Q: A leucine sits among charged side chains at this site on the target, a bacterial HEPN domain-containing protein. The target's sequence is: MNKTELEQLAEIRLKEAEILLKANCHHGAYYLAGYALEFTLKACIAKQIKAFDFPDKKLANDSYTHDLTKLFITAGLKQELTEHEKQNEDFKLNWAVASKWSEESRYENSIGEQEANNLYNAITDNSSGILPWLKKYL

The starting minibinder is: GSGGSSMSEEELKEELEDIFGDRAERYFDIIKVLAERFEDDEELEEFLKELRGLKEPDEVFGVIKEYKEKILARLKAKKAAEAAQ

Folding the sequences together gives this model.
């Protein structure tokens, strides 16, 4: 799957999460919102593979994860993430929220309104959200 | 952030484990970041007291949101006061 396809999937997941949130389908909203961020990180990784024009088996293998922190490291953005956390207190709190997301949330049945909104807002906030900031690196 | 509580990270983890048991992991990372921005030990103690007896994760995230908003409002007020001097 290429960079453009991953960006499109991220946008689809985010729109679906918003709709589910408005419909009080909090578990689904939480689950899909995390995938929007995962797919955007994978798009950043796909950009690196294309830019270097040779296979890196370690890079390809390290992209097979749902762990957002590992994906930031694999994308080569860990330093940028750490630096932005120093500059924006709200962003730091938002990353603490977003970094706990896992695809394992499909087995969690106690995700309610506050937790789902907390994640969605941490990802999407215009001034301090993870996703608007991350898109600068696409 | 040079304010804050005197509680170590290990002590905070033990407090949250006492309150939530094995579910403490769910909240620890965000509460740790939050606690670094509390004014003093009294604010941290009040926060932990509000968490005691909460059974549902959504109640916990509600309290987290409340204190995040208090912290951000305080930071904005401090910046405004400094700019006026």
């Amino acid at each position: 799957m290429n960079k453009t396809e991953l960006e499109q999937l991220a946008e689809i997941r985010l729109k679906e999460a918003e709709i589910l949130l408005k419909a009080n389908c909090h578990h689904g909203a939480y689950y899909l919102a995390g995938y929007a961020l995962e797919f955007t990180l994978k798009a950043c990784i796909a950009k690196q593979i294309k830019a270097f024009d040779f296979p890196d088996k370690k890079l390809a293998n390290d992209s097979y994860t749902h762990d957002l922190t590992k994906l930031f490291i694999t994308a080569g953005l860990k330093q940028e993430l750490t630096e932005h956390e120093k500059q924006n207190e709200d962003f730091k709190l938002n990353w603490a929220v977003a970094s706990k997301w896992s695809e394992e949330s499909r087995y969690e049945n106690s995700i309610g309104e506050q937790e789902a909104n907390n994640l969605y807002n941490a990802i999407t906030d215009n001034s301090s959200g993870i996703l608007p900031w991350l898109k600068k690196y696409l | 952030g040079s304010g804050g509580s005197s509680m170590s990270e290990e002590e905070l983890k033990e407090e949250l484990e006492d309150i939530f048991g094995d579910r403490a992991e769910r909240y620890f990372d965000i509460i740790k970041v939050l606690a670094e921005r509390f004014e003093d030990d009294e604010e941290l103690e009040e926060f932990l007291k509000e968490l005691r007896g909460l059974k549902e994760p959504d109640e916990v995230f509600g309290v987290i949101k409340e204190y995040k908003e208090k912290i951000l409002a305080r930071l904005k007020a401090k910046k405004a006061a400094e700019a006026a001097q």

How do they meet?

A: The binder's second and fourth helices lie against two target helices and a loop. These structures and outcomes are computed: plausible predictions, but unconfirmed by measurement.

Q: What do the binder mutations lysine in place of Arg37 and leucine in place of Lys65 do?

A: Predicted affinity is about the same. On helix 2, lysine preserves the salt bridge to target Glu89. On helix 4, leucine only grazes target Gln114, as lysine does, plus Asn118. The start remains the parent sequence.

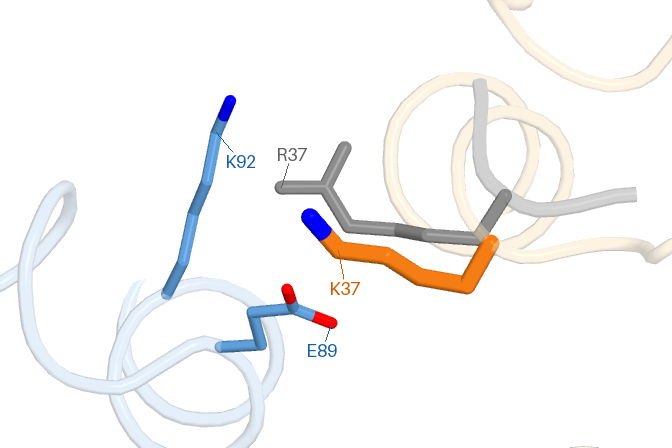
Lysine in place of Arg37 near Glu89 and Lys92, with the old side chain gray, the new orange and target residues blue. Only one of the repeated predictions is pictured each time, with dashes for its possible hydrogen bonds; some don't hold up in repeat predictions, and the text doesn't count them.

Q: And glutamate in place of Arg26, on helix 2?

A: Predicted binding is weaker. Arginine bridges target Glu108 and Glu115 and hydrogen-bonds to Ser110. Glutamate would probably repel those acids, though this design's position is uncertain.

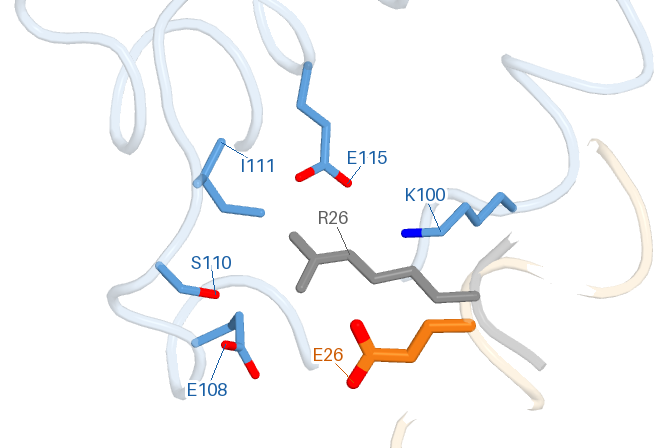
Glutamate in place of Arg26, with target Glu108, Ser110 and Glu115.

Q: Asparagine in place of Phe61, on helix 4?

A: Predicted affinity decreases, with no reliable placement. The ring rests against target Gln114 and Glu115, and a small polar group presumably covers them less well.

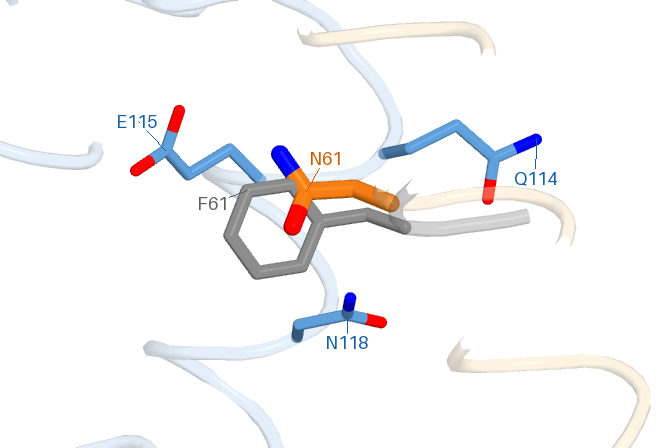
Asparagine in place of Phe61, with target Gln114, Glu115 and Asn118.

Q: Asparagine in place of Lys65?

A: Predicted binding is stronger, and this becomes the parent sequence. Where lysine skims target Gln114, asparagine hydrogen-bonds to it and touches Asn118, although binder Lys68 loses its salt bridge to target Asp90. A shorter side chain may fit better here.

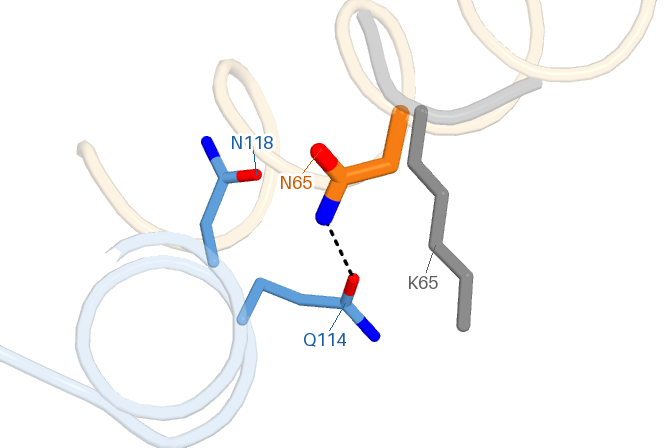
Asparagine in place of Lys65, with target Gln114 and Asn118.

Q: What about lysine in place of Asp58, on helix 4?

A: Predicted affinity is far lower, and the arrangement is unresolved. Aspartate nestles against target Gly112, Glu113 and Gln114, hydrogen-bonding to the backbone from Glu113 to Glu115. It probably accepts bonds from backbone NH groups, which lysine's side chain cannot do.

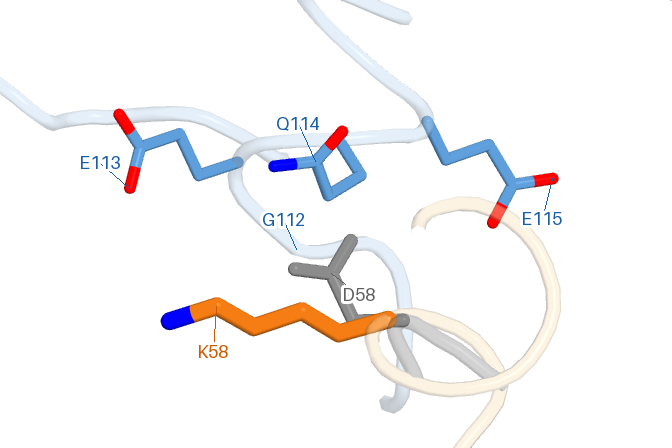
Lysine in place of Asp58, overlaid on the earlier pose, with target Gly112 to Glu115.

Q: Leucine in place of Asp58?

A: Again predicted binding is much weaker, with no dependable pose. Leucine is similar in shape but cannot form those hydrogen bonds, suggesting that filling the space is insufficient.

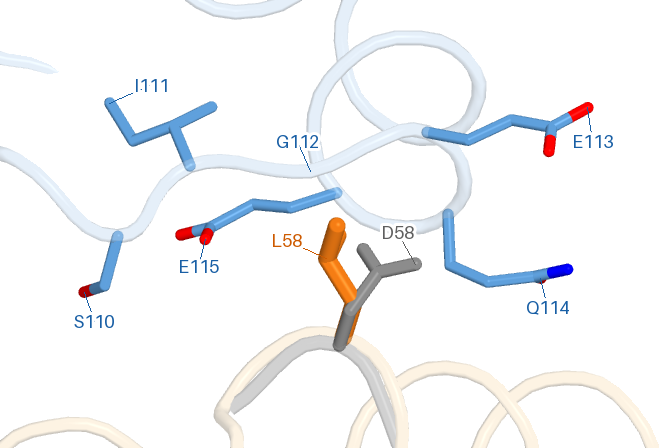
Leucine in place of Asp58, overlaid on the earlier pose, with target Ser110 to Glu115.

Q: Glutamine in place of Arg26?

A: Predicted affinity decreases sharply, and the binder's placement is unclear. Glutamine is neutral, so losing arginine's two salt bridges seems costly even without repulsion.

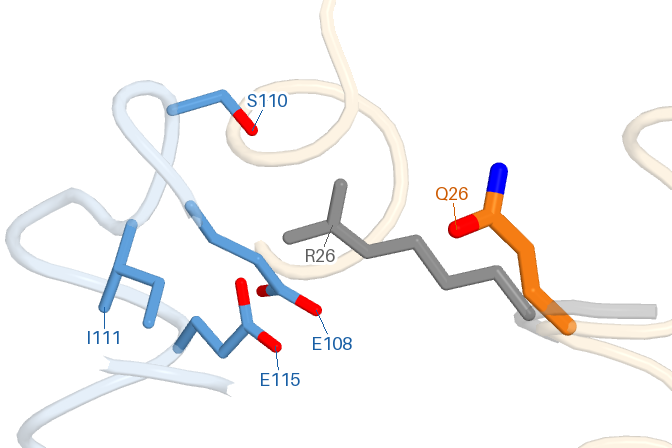
Glutamine in place of Arg26, with target Glu108, Ser110 and Glu115.

Q: Serine in place of Arg26, together with glutamine in place of Glu36?

A: Predicted binding is far weaker, without a trustworthy structure. Helix 2 gives up the charges that pair with target Glu108, Glu115 and Lys92. Losing arginine could be enough, so the second mutation's share is unknown.

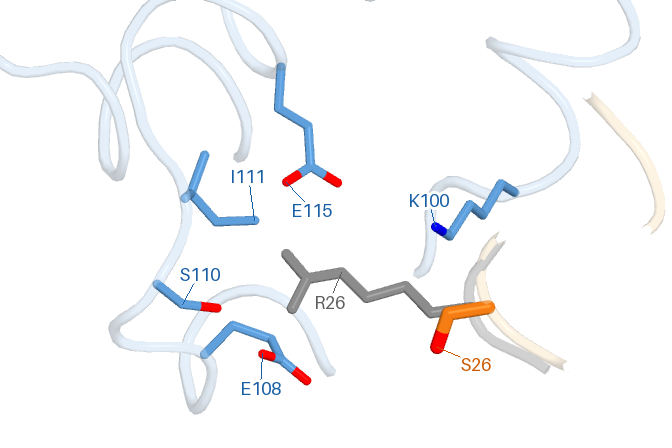
Serine in place of Arg26, with target Glu108, Ser110 and Glu115.

Q: Alanine in place of Asn65?

A: Predicted affinity is essentially unchanged, and the parent sequence keeps asparagine. Alanine only brushes target Gln114 and Asn118, while binder Phe61 gains a backbone hydrogen bond with Asn118. Asparagine's own hydrogen bond therefore looks dispensable.

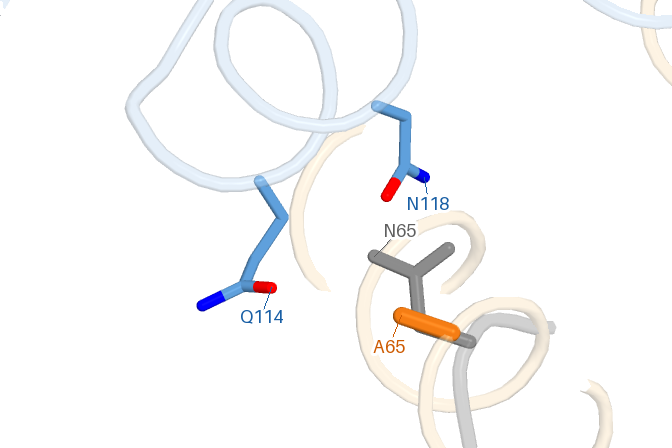
Alanine in place of Asn65, with target Gln114 and Asn118.

Q: Tyrosine in place of Arg26, glutamate in place of Ile30 and arginine in place of Phe61?

A: Predicted affinity is much lower, and no clear pose emerges. Two of these positions already appear sensitive, and the third, on helix 2, puts a charge where isoleucine meets the target's nonpolar Ala96 and Val97. Their effects cannot be separated.

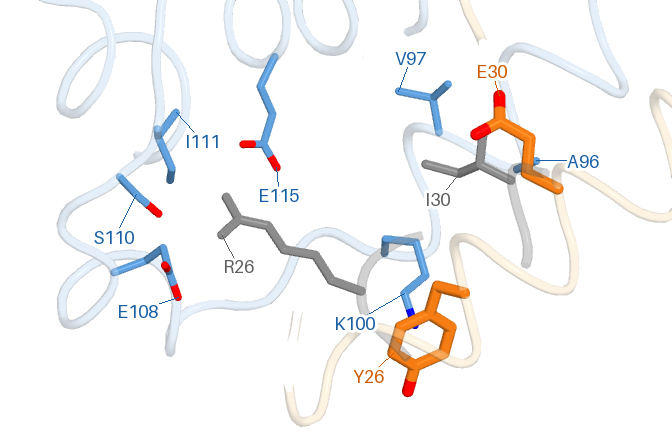
Tyrosine and glutamate in place of Arg26 and Ile30, overlaid on the earlier pose, with target Ala96, Val97, Glu108 and Glu115.

Q: Lysine in place of Arg23, with asparagine in place of Asp58?

A: Predicted binding is weaker, and the geometry is uncertain. Arg23, in a binder loop, has no lasting target contact. The likelier cause is asparagine, which lacks aspartate's charge and one of the oxygens available to bind the target backbone.

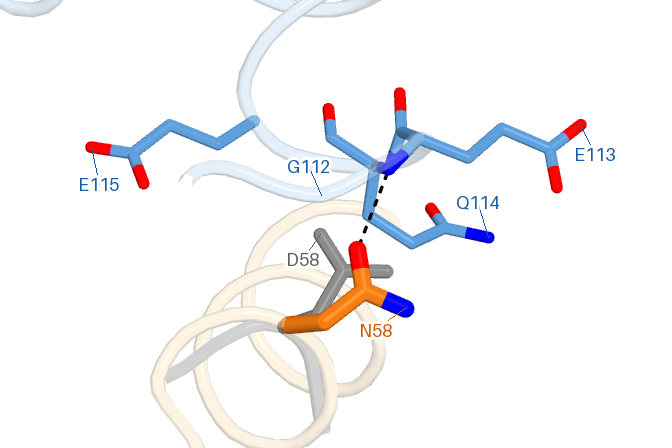
Asparagine in place of Asp58, with target Gly112 to Glu115.

Q: Alanine in place of Gly62 and valine in place of Ile71, both on helix 4?

A: Predicted affinity increases, so both enter the parent sequence. Alanine settles against target Gln114, which glycine hardly reaches, while binder Phe61 loses that contact. Binder Glu25 gains a backbone hydrogen bond with target Lys100. Position 71 has no persistent contact either way. Alanine may also steady the helix, but neither mutation is isolated.

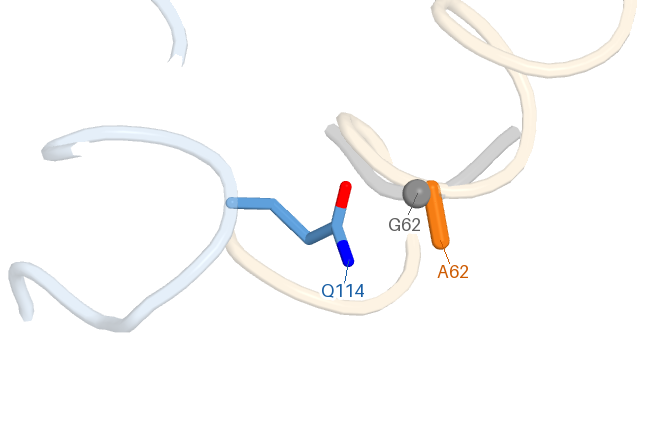
Alanine in place of Gly62, with target Gln114.

Q: Lysine in place of Glu25, phenylalanine in place of Glu36 and glutamine in place of Arg37?

A: Predicted binding is far weaker, with no credible placement. Helix 2 forfeits salt bridges to target Lys92 and Glu89 and gains a positive charge near Lys100. Any of these might contribute.

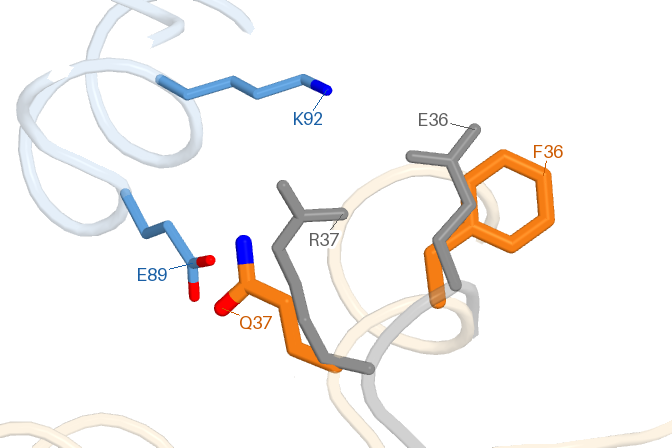
Glutamine in place of Arg37 and phenylalanine in place of Glu36, with target Glu89 and Lys92.

Q: Arginine in place of Lys68, on helix 4?

A: Predicted affinity is higher, and arginine is carried forward. In the parent sequence, lysine just leans on target Leu93. Arginine keeps that contact, forms a salt bridge with Asp90, and hydrogen-bonds to Asp90's backbone and to Asn94. Its broad guanidinium group probably suits several partners at once.

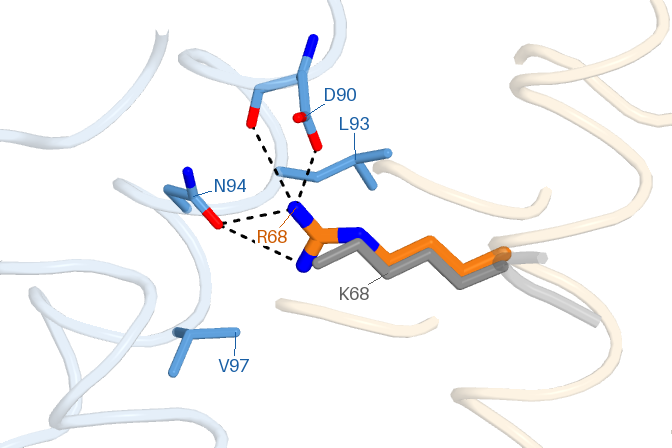
Arginine in place of Lys68, with target Asp90, Leu93 and Asn94.

Q: Aspartate in place of Glu25, valine in place of Ala35 and asparagine in place of Arg37?

A: Predicted binding is stronger, and all three join the parent sequence. Aspartate retains the backbone bond with target Lys100, and valine, like alanine, makes no regular contact. Asparagine trades the salt bridge to target Glu89 for a hydrogen bond and removes a positive charge near Lys92. That may help, but binder Glu36 now lies near target Glu89's like charge, and binder Leu34 loosens from target Leu93. No single mutation can be credited.

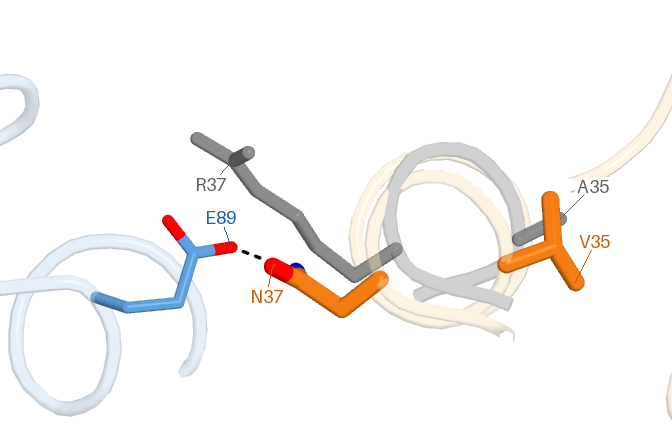
Asparagine in place of Arg37 and valine in place of Ala35, with target Glu89.

Q: Phenylalanine in place of Val33, on helix 2?

A: Predicted affinity decreases steeply, leaving the pose in doubt. Valine fits against target Lys92, Leu93 and Ala96, where a ring is probably too bulky.

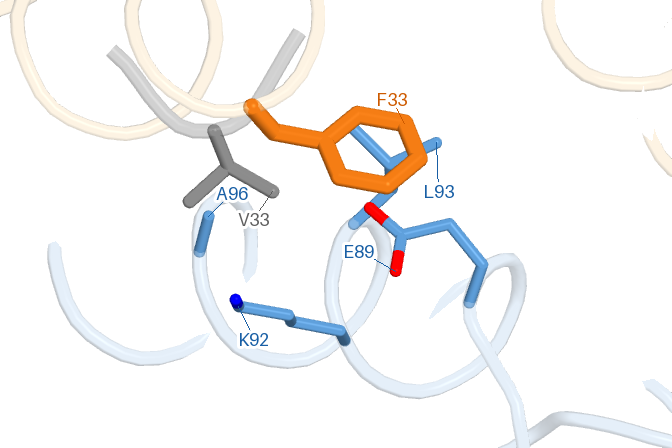
Phenylalanine in place of Val33, overlaid on the earlier pose, with target Lys92, Leu93 and Ala96.

Q: Methionine in place of Asp29, on the same helix?

A: Predicted binding is much weaker. Aspartate forms a salt bridge with target Lys100, whereas methionine meets target Tyr64 as the binder shifts. Asp25 and Ala62 also lose their contacts with target Lys100 and Gln114. A hydrophobic side chain here may favor a poorer arrangement.

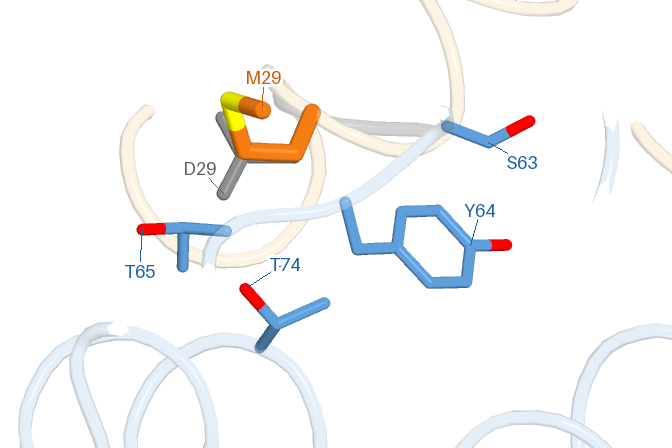
Methionine in place of Asp29, with the old binder overlaid on the new pose, near target Ser63, Tyr64 and Thr65.

Q: Phenylalanine in place of Leu34?

A: Predicted affinity is lower. The ring presses against target Leu93, which leucine only grazes, but its helix 2 neighbors rearrange: Val33 loses target Leu93, and Ile30 exchanges target Ala96 for Lys100. The extra bulk seems to disturb their fit.

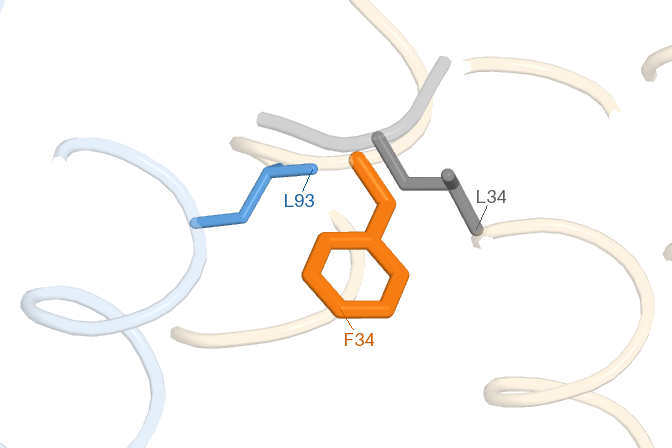
Phenylalanine in place of Leu34, with target Leu93.

Q: Glutamate in place of Asp29?

A: Predicted affinity holds about level, and the parent sequence stays. Glutamate loses the salt bridge to target Lys100 and merely skims Ala96, so losing that bridge is unlikely to explain methionine's result alone.

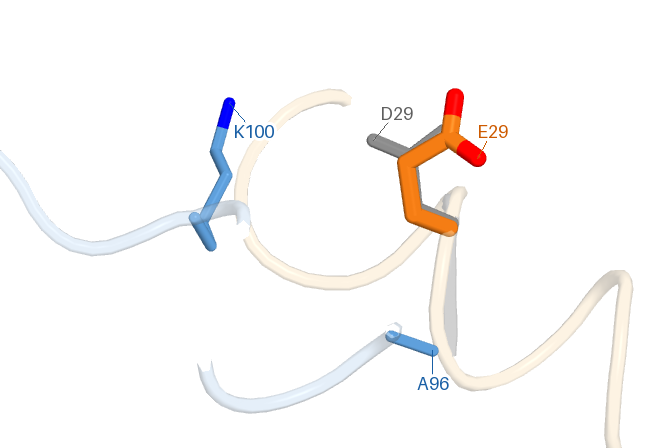
Glutamate in place of Asp29, with target Ala96 and Lys100.

Q: Which design is best overall?

A: The one that adds Asp25, Val35 and Asn37 to Ala62, Asn65, Arg68 and Val71. Its predicted binding is far stronger than the start's, and its interface is modelled with confidence: GSGGSSMSEEELKEELEDIFGDRADRYFDIIKVLVENFEDDEELEEFLKELRGLKEPDEVFAVINEYREKVLARLKAKKAAEAAQ

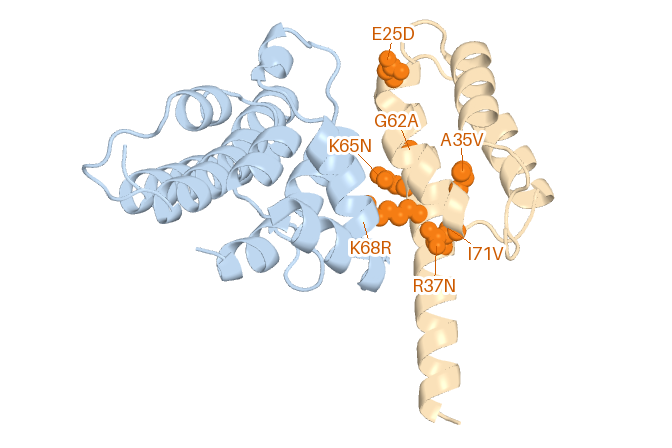
The final complex, with the target pale blue, the binder pale orange and side chains that differ from the start as orange spheres.

Q: What does this target want from a binder?

A: The predictions favor Arg26 between target Glu108 and Glu115, Asp58 against the backbone from Glu113 to Glu115, and Phe61 beside Glu115. Every design replacing one of these has lower predicted affinity. They also favor Arg68 reaching target Asp90 and Asn94, and compact hydrophobic residues, Ile30 and Val33, over the target's Leu93, Ala96 and Val97.

Short side chains suit binder position 65, and either acid serves at 29. Ala62 and Asn37 look useful, though each comes with other mutations. The predictions argue against aromatic bulk at binder positions 33 and 34, methionine at 29, and removing the charge at 26 or 58.